Mutations in a minibinder against a TraE/TraK family protein

The target is a TraE/TraK family type IV conjugative transfer system protein from Enterobacteriaceae.

Target sequence: TTPLTFNRPFISDSKGVDAPGLTQFAASFIYWRLNVTPENIDNNQKMILGFVPSDERDELKKALDIEAERIRKAGISTQFDTKEIRFMDDGSVQYSGVLKSSTTNGVIITPMKDQEKTYRLKLSYENGVINLHSFEELQPV

Starting minibinder: QSERRRRARFVASLLRPMFKEGMSVKEMKKMLKQMSKRYPPEFREFFERLIAAFDEYERNGGSSNLEEAAFAALA

This is the structural model for those sequences.
Amino acid sequence: TTPLTFNRPFISDSKGVDAPGLTQFAASFIYWRLNVTPENIDNNQKMILGFVPSDERDELKKALDIEAERIRKAGISTQFDTKEIRFMDDGSVQYSGVLKSSTTNGVIITPMKDQEKTYRLKLSYENGVINLHSFEELQPV
Amino acid sequence: QSERRRRARFVASLLRPMFKEGMSVKEMKKMLKQMSKRYPPEFREFFERLIAAFDEYERNGGSSNLEEAAFAALA
Repeated sequence: TTPLTFNRPFISDSKGVDAPGLTQFAASFIYWRLNVTPENIDNNQKMILGFVPSDERDELKKALDIEAERIRKAGISTQFDTKEIRFMDDGSVQYSGVLKSSTTNGVIITPMKDQEKTYRLKLSYENGVINLHSFEELQPV
Repeated sequence: QSERRRRARFVASLLRPMFKEGMSVKEMKKMLKQMSKRYPPEFREFFERLIAAFDEYERNGGSSNLEEAAFAALA
């Protein structure tokens, strides 16, 4: 039995992790990274990086900096339409869906080709602290 | 009651990265407004309370402790 859940399906209780809280954070990380505009990208990325342990930031920060440069330079806006959430045996969570993009020069908005994307996130909850350990785009097989 | 407390704790945990990353009050309000639209309506009360606390902080010329005011708004 699972007497202490927070109204949401659990993905991993084996590490004393608050499953409803972790699921909400996973969804938040997906939102912040994949629903971006030139206007919100900086703040969205601050939210993501604020949950990454200081000694683990380098790889994700590099990827996020590249994304932010692209978003700002090309005037790109994106939205992620989640189609499937898979909870993995190792406690990570996998989001599959469609990344919809458009570009604008301030006058004309031009849709870009929809892309099917899959992401895997690894989170932990330790001493009241949520940590984002990885947020990886998975390549098609 | 326990559901309300759990939702408040979730929103409270969003404050730590905001302060850690040095977001301005204006940036924090913008993020909270963005999140209020994204999250289920039962979270809206807490986002609105935070935004109101930040508005008051700005009106008072920053005379209070922002972090204390923010966490108190969620109590």

All structures and binding outcomes described here come from computation, not from experimental measurement.

Trial 1 introduces E21D and F43L into the starting design, and the modelled interaction gets much weaker. Binder E21, in helix 1, originally lies against target K46 and G50 and forms a salt bridge with R57, while F43 in helix 3 only grazes target Q24. The variant cannot be placed reliably on the target. The shorter aspartate may fall short of R57, although the two mutations cannot be judged separately. Both are dropped.

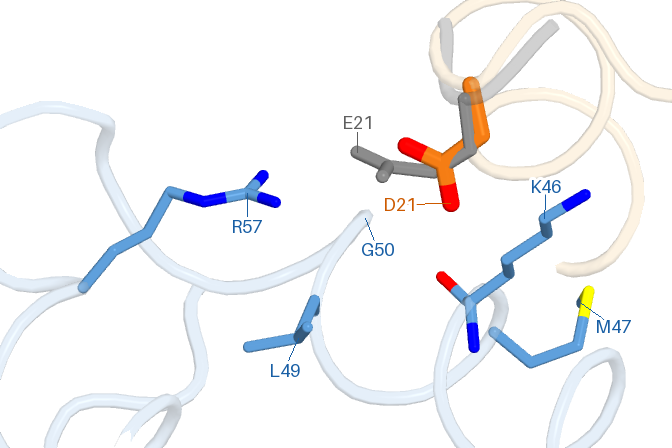
E21D, laid onto the earlier pose, near target K46, G50 and R57, with the old side chain gray, the new one orange and target residues blue. Here and below, any dashes link polar atoms that lie close in one sampled model; the text follows the consensus of the predictions, so the two can differ.

Trial 2 combines Q1S with K20R, and the result is expected to be a much stronger binder. Position 1 makes no lasting contact either way. In helix 1, binder K20 rests against target G50 and hydrogen bonds to its backbone. R20 keeps these contacts and adds hydrogen bonds to the V52 backbone and to S54. Arginine's broad guanidinium group can reach several acceptors at once, which probably accounts for the gain despite the like charge of target R57 nearby. This variant becomes the best design so far.

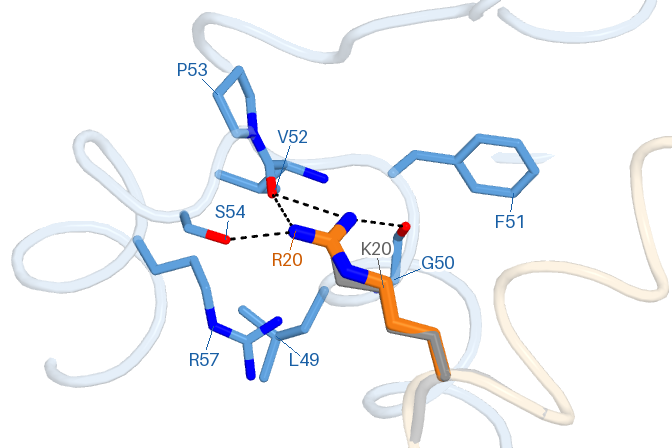
K20R beside target G50, V52, S54 and R57.

With S13D and F43Y in trial 3, the modelled interaction gets weaker. Binder position 13, in helix 1, touches target F25 before and after, and Y43 exchanges a contact with target F6 for a hydrogen bond to Q24. Binder R9 gains a hydrogen bond to target Y125, but L14 loses target M47. A carboxylate against the nonpolar ring of F25 may cost more than the new bonds return. Neither mutation is kept.

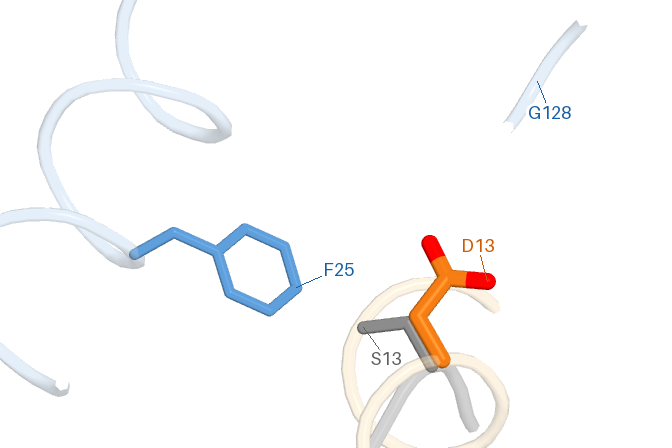
S13D near target F25 and G128.

Trial 4 pairs R6Y with R20K and gives a much weaker predicted binder. In helix 1, R6 only brushes target D18 and P20, whereas Y6 lies against target Y31 in a shifted pose. K20 holds none of the arginine's contacts, and binder L14, M23 and M31 lose target M47, K46 and N44, respectively. Losing the arginine's hydrogen bonds is a likely cause, though the tyrosine may also help displace the binder. The pair is discarded.

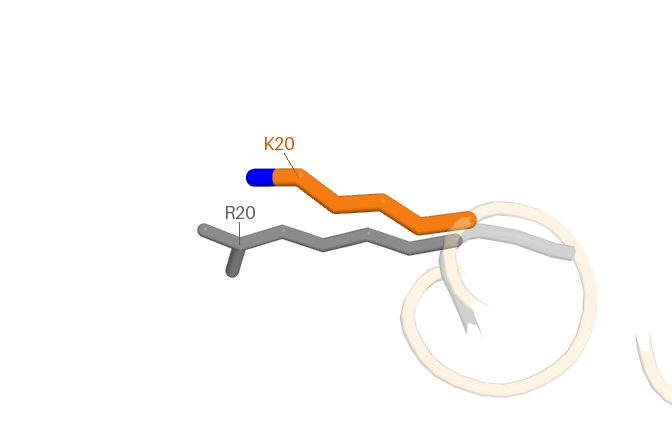
R20K, with the old binder laid onto the new pose and no target residue near enough to draw.

In trial 5, L14M and R20M weaken the modelled interaction sharply. Binder M14, in helix 1, contacts target W32 and M47 just as leucine does. M20, whose side chain cannot donate hydrogen bonds, loses its hold on the target. The pose moves, binder F43 meets target Q24, and the salt bridge from binder E27 to target K46 breaks. The contacts implicate position 20 more than position 14, and both mutations are set aside.

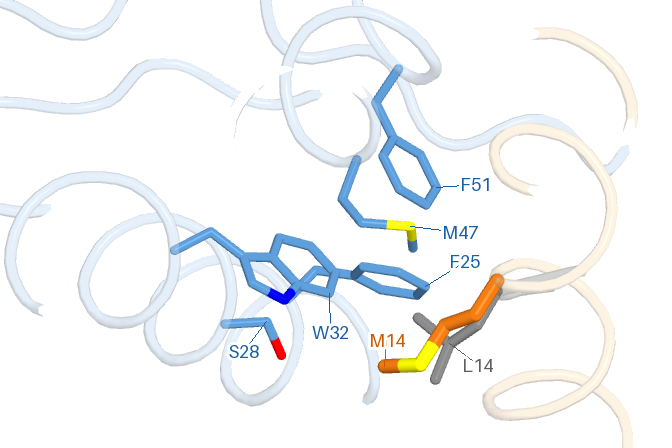
L14M among target F25, W32, M47 and F51.

Trial 6 makes the single mutation P17A, and the modelled interaction gets stronger. Binder P17 sits within helix 1 against target M47, G50 and F51, and alanine retains G50 and F51. Binder L14 now reaches F51, M23 reaches M47, and E27 gains a backbone hydrogen bond to target N43. Alanine restores the backbone amide hydrogen that proline lacks, and a more regular helix with a small side chain may settle better against this surface. A17 joins the best design so far.

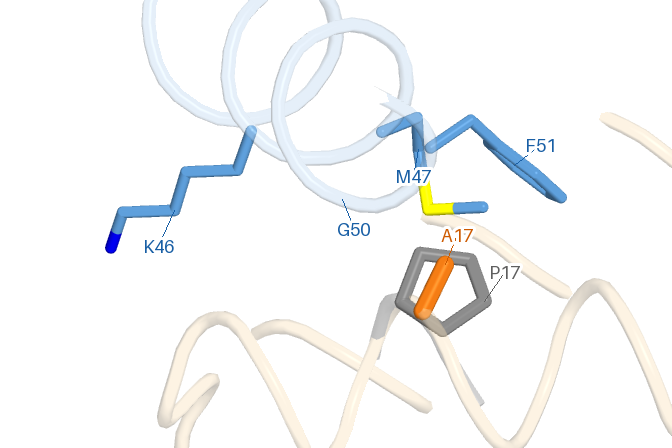
P17A next to target M47, G50 and F51.

F10Y, in trial 7, is expected to give a much weaker binder. Binder F10, in helix 1, lies against target Q24 and F25, while tyrosine contacts G21 and F25. Binder S13 gains a hydrogen bond to the target G128 backbone, but in helix 2, E27 and K30 lose their hydrogen bonds to target N43 and E39, and M31 loses N44. Accommodating the added hydroxyl appears to disturb distant parts of the interface, and F10 stays.

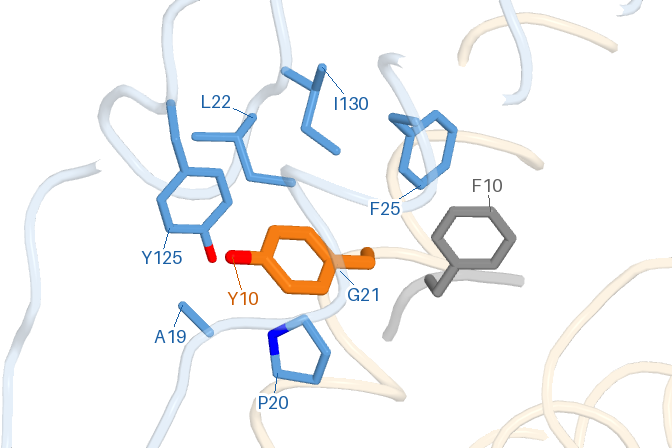
F10Y near target G21, F25, Y125 and I130.

Trial 8 introduces R20F and Q34I, and the modelled interaction becomes far weaker. No dependable pose emerges. Beforehand, binder R20 hydrogen bonds to target G50, V52 and S54, and Q34 in helix 2 hydrogen bonds to target Y31 and N44. Neither nonpolar side chain can make those bonds, so either could be responsible. Neither is carried forward.

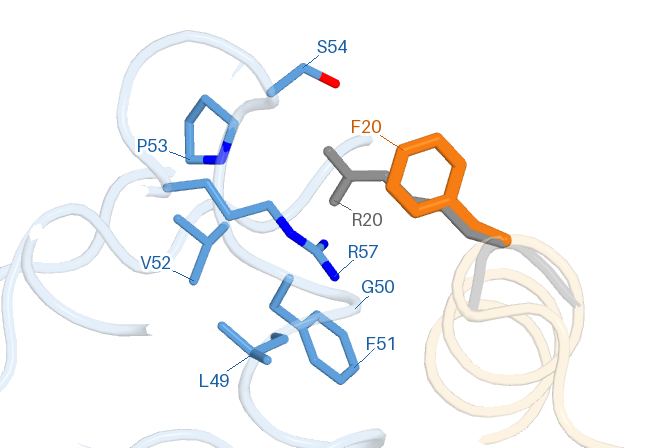
R20F, laid onto the earlier pose, beside target G50, V52, S54 and R57.

Y39Q alone, in trial 9, yields a much weaker predicted binder. Binder Y39, in the loop after helix 2, hydrogen bonds to target S28. Glutamine bonds to Q24 instead, and the pose shifts, separating binder M23 from target M47 and breaking the hydrogen bonds of E27 to N43 and K30 to E39. The rigid tyrosine ring probably positions its hydroxyl in a way that a flexible amide cannot reproduce. Y39 is retained.

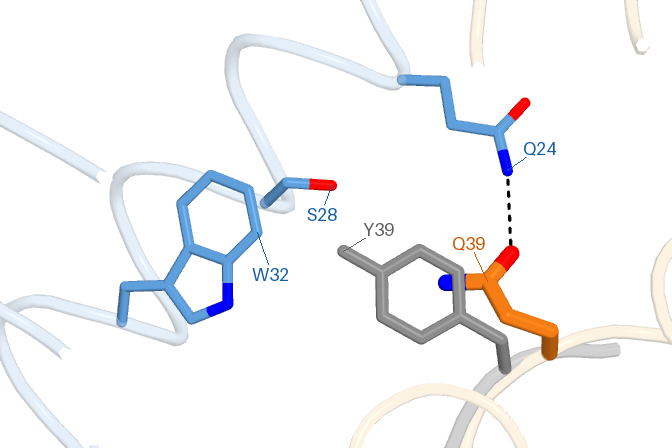
Y39Q near target Q24, S28 and W32.

In trial 10, E27L makes the modelled interaction much weaker. Binder E27, in helix 2, lies against target N43, makes a backbone hydrogen bond with it and forms a salt bridge with K46. With leucine, the binder's placement becomes uncertain. Because this is the only mutation, it suggests that pairing an acid with K46 is important for seating helix 2. The glutamate stays.

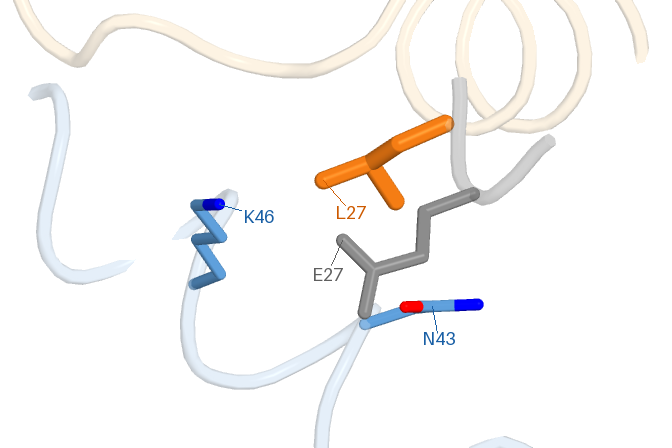
E27L beside target N43 and K46.

Trial 11 combines M23F and N65D, and the variant is expected to be a far weaker binder. In the loop between helices 1 and 2, binder F23 touches the same target residues as methionine, N43, K46 and M47. Position 65 stays clear of the target. The hydrogen bonds from binder E27 to target N43 and from K30 to E39 disappear. The stiff ring may push helix 2 out of place, although an indirect effect of D65 remains possible. Both are dropped.

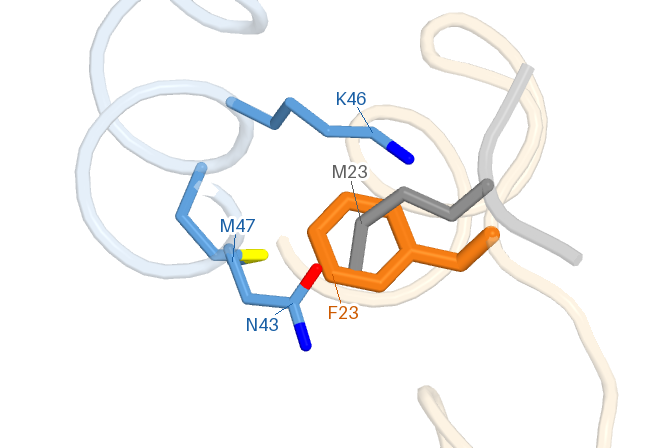
M23F against target N43, K46 and M47.

The modelled interaction gets weaker with F10L and Q34L in trial 12. Binder L10 keeps target F25 and trades Q24 for G21, Y125 and I130, while R9 and S13 pick up contacts around target G128. L34 still touches target Y31 but cannot make glutamine's hydrogen bonds to Y31 and N44, and binder M23 and E27 each lose an interaction with target N43. The additions along helix 1 apparently do not offset these polar losses, and the pair is not kept.

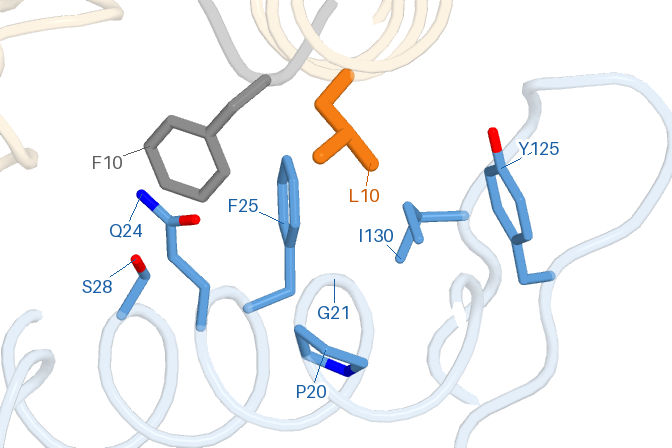
F10L among target G21, Q24, F25, Y125 and I130.

Trial 13 makes R38I, and the modelled interaction is essentially unchanged. At the end of helix 2, both side chains lie against target Y31. Binder R20 gains a hydrogen bond to the target L49 backbone, while M31 loses N44. The arginine's charge therefore seems dispensable, with nonpolar contact sufficient here. The best design so far keeps R38.

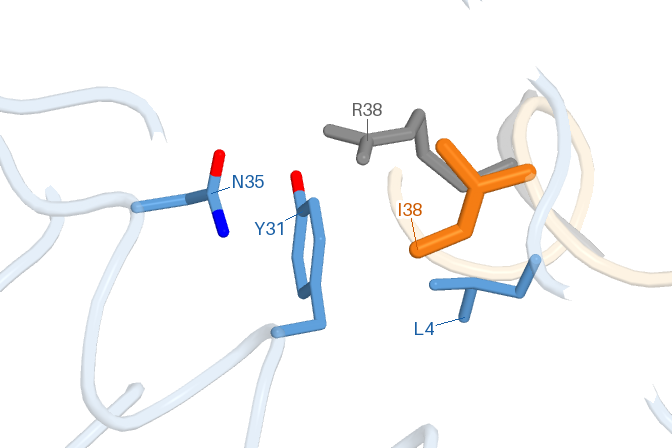
R38I near target L4, Y31 and N35.

R6D and R20M together, in trial 14, give a much weaker predicted binder. Binder R6 has no stable target contact in the best design so far, whereas R20 bonds to target G50, V52 and S54. The variant finds no reliable position. As in trial 5, methionine removes the hydrogen bond donors at position 20, though D6 may add to the loss. Both mutations are discarded.

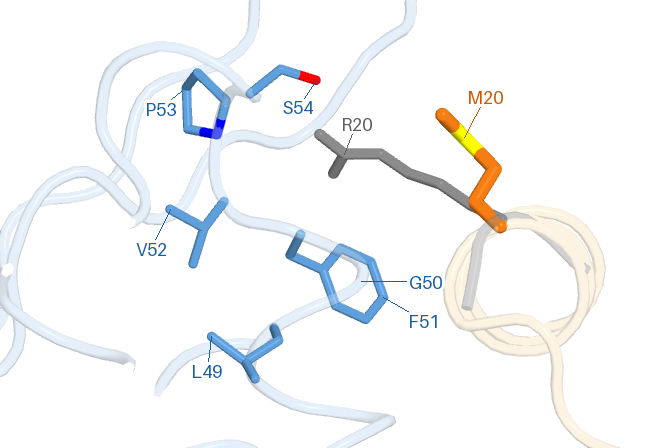
R20M, laid onto the earlier pose, near target G50, V52 and S54.

Trial 15 introduces M31Y, and the modelled interaction weakens greatly. Binder M31, in helix 2, fits among target W32, N43, N44 and M47. The tyrosine stays in this site and even hydrogen bonds to W32 and N44, but binder M23 loses target K46 and M47, and E27 loses its backbone bond to N43. The larger ring probably pries its neighbours away, at a cost the new bonds do not cover. M31 remains.

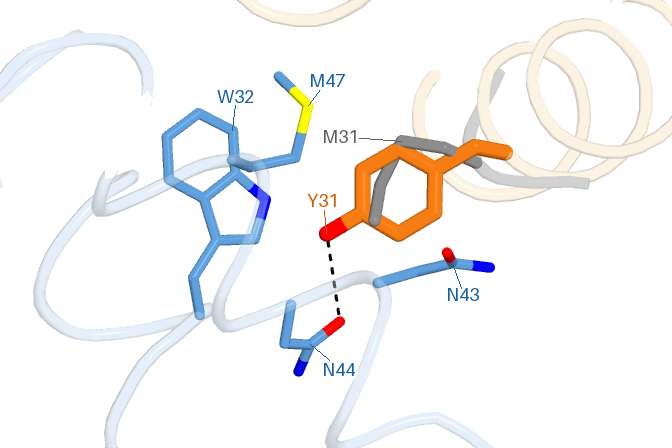
M31Y among target W32, N43, N44 and M47.

With V25L and R38M in trial 16, the design is expected to be a stronger binder. Binder position 25, in helix 2, has no persistent target contact in either form. M38 keeps target Y31 and also reaches W32. Binder R6 forms a salt bridge with target D18, and R20 bonds to the L49 backbone, while L14, M23 and M31 lose target W32, M47 and N44, respectively. Flexible methionine may span both aromatic rings better than arginine or branched isoleucine, but leucine could also contribute by stabilizing the helix. Both mutations enter the best design so far.

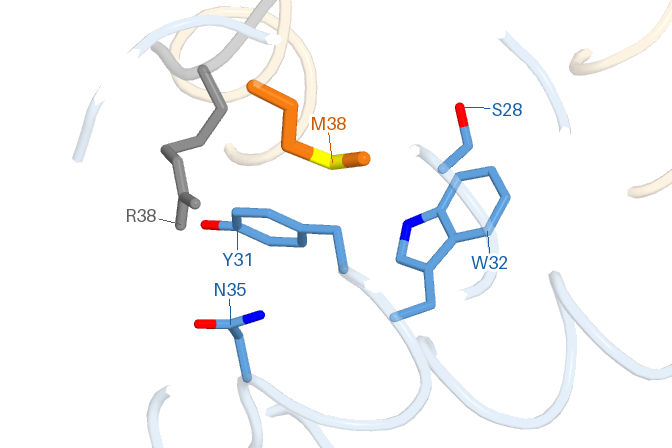
R38M near target Y31, W32 and N35.

Trial 17 pairs F10Y with Q34E, and the modelled interaction gets weaker. Here binder Y10 keeps target Q24 and F25 and adds a hydrogen bond to S28. Q34 lies against target Y31 and hydrogen bonds to N40 and N44, whereas E34 only skims N40. Binder L14 regains target W32, but R6, M35 and M38 lose close contact with D18, M47 and W32, respectively. Glutamate lacks the amide's donor group, which may matter, though F10Y is also unfavorable alone in trial 7. Neither is adopted.

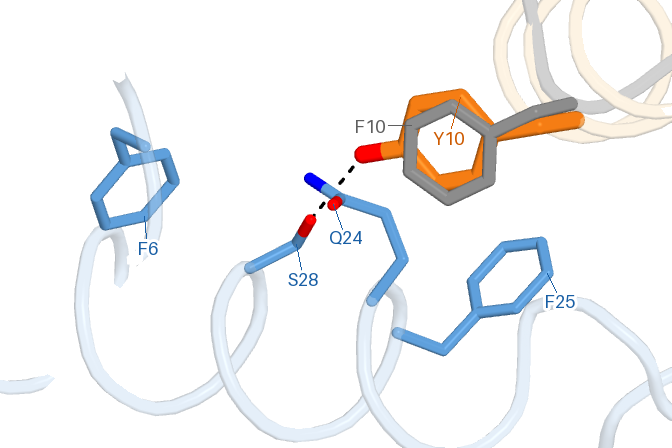
F10Y near target Q24, F25 and S28.

In trial 18, L14F and E21F produce a far weaker predicted binder. Binder L14 contacts target F51, and E21 lies along target K46, L49 and G50 while pairing with R57. With both phenylalanines, no trustworthy pose is found. The salt bridge is no longer possible and the rings may crowd helix 1, but their individual effects are unresolved. Both are left out.

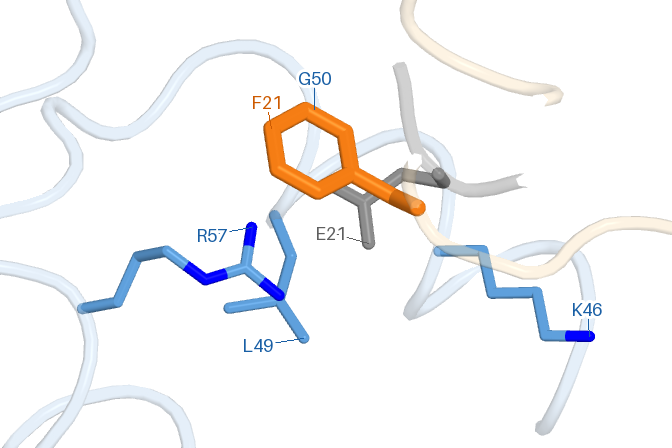
E21F, laid onto the earlier pose, beside target K46, L49, G50 and R57.

Trial 19 combines L14S and R20Q, and the modelled interaction gets much weaker. Binder S14 loses target F51 and only grazes Q24, and Q20 retains none of the arginine's bonds to L49, G50, V52 and S54. The pose shifts, taking binder R6 away from target D18 and Q34 away from Y31. Serine is probably too small for the nonpolar contact and glutamine too short for the hydrogen bond network. Neither is kept.

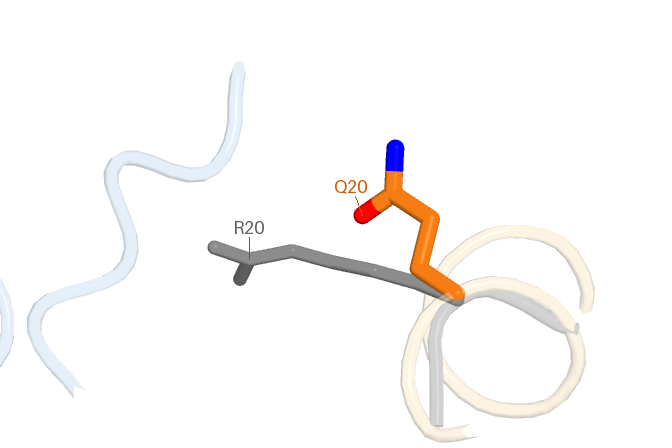
R20Q, with the old binder laid onto the new pose and no target residue within drawing range.

The best design overall is that of trial 16, carrying Q1S, P17A, K20R, V25L and R38M. It is expected to be a much stronger binder than the starting design, and its interface is predicted with confidence.

Final sequence: SSERRRRARFVASLLRAMFREGMSLKEMKKMLKQMSKMYPPEFREFFERLIAAFDEYERNGGSSNLEEAAFAALA

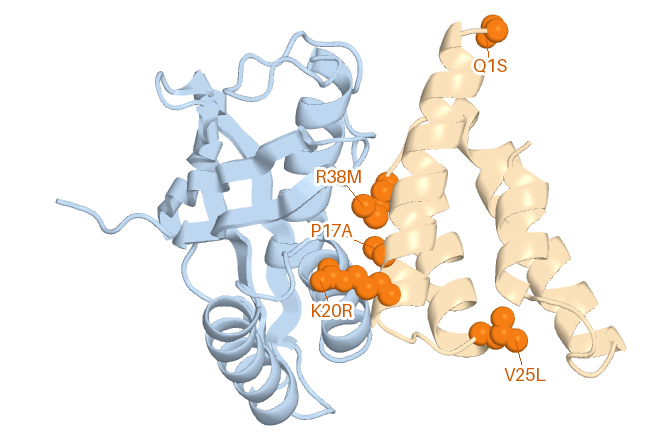
The final complex, with the target pale blue, the binder pale orange and side chains that differ from the start shown as orange spheres.

The predictions favor a binder that presents helices 1 and 2 to the target, with a nonpolar center and well-placed polar groups around it. Over target F25, Y31, W32, M47 and F51, they favor phenylalanine at binder position 10, leucine at 14, a small alanine at 17 and flexible methionines at 31 and 38, alongside M18, M35 and the loop residue M23. Among polar positions, they favor arginine at 20 to bond with target L49, G50, V52 and S54, glutamates at 21 and 27 to pair with R57 and K46, glutamine at 34 for N40 and N44, and tyrosine at 39 for S28. The evidence for positions 14, 20, 21, 23 and 34, and for methionine at 38, comes only from paired mutations.

The predictions disfavor proline at 17, tyrosine at 10 or 31, leucine at 27, glutamine at 39 and every tested replacement of R20. They also caution against valuing a new hydrogen bond in isolation, since several variants gain one, loosen established contacts elsewhere and are expected to be weaker binders.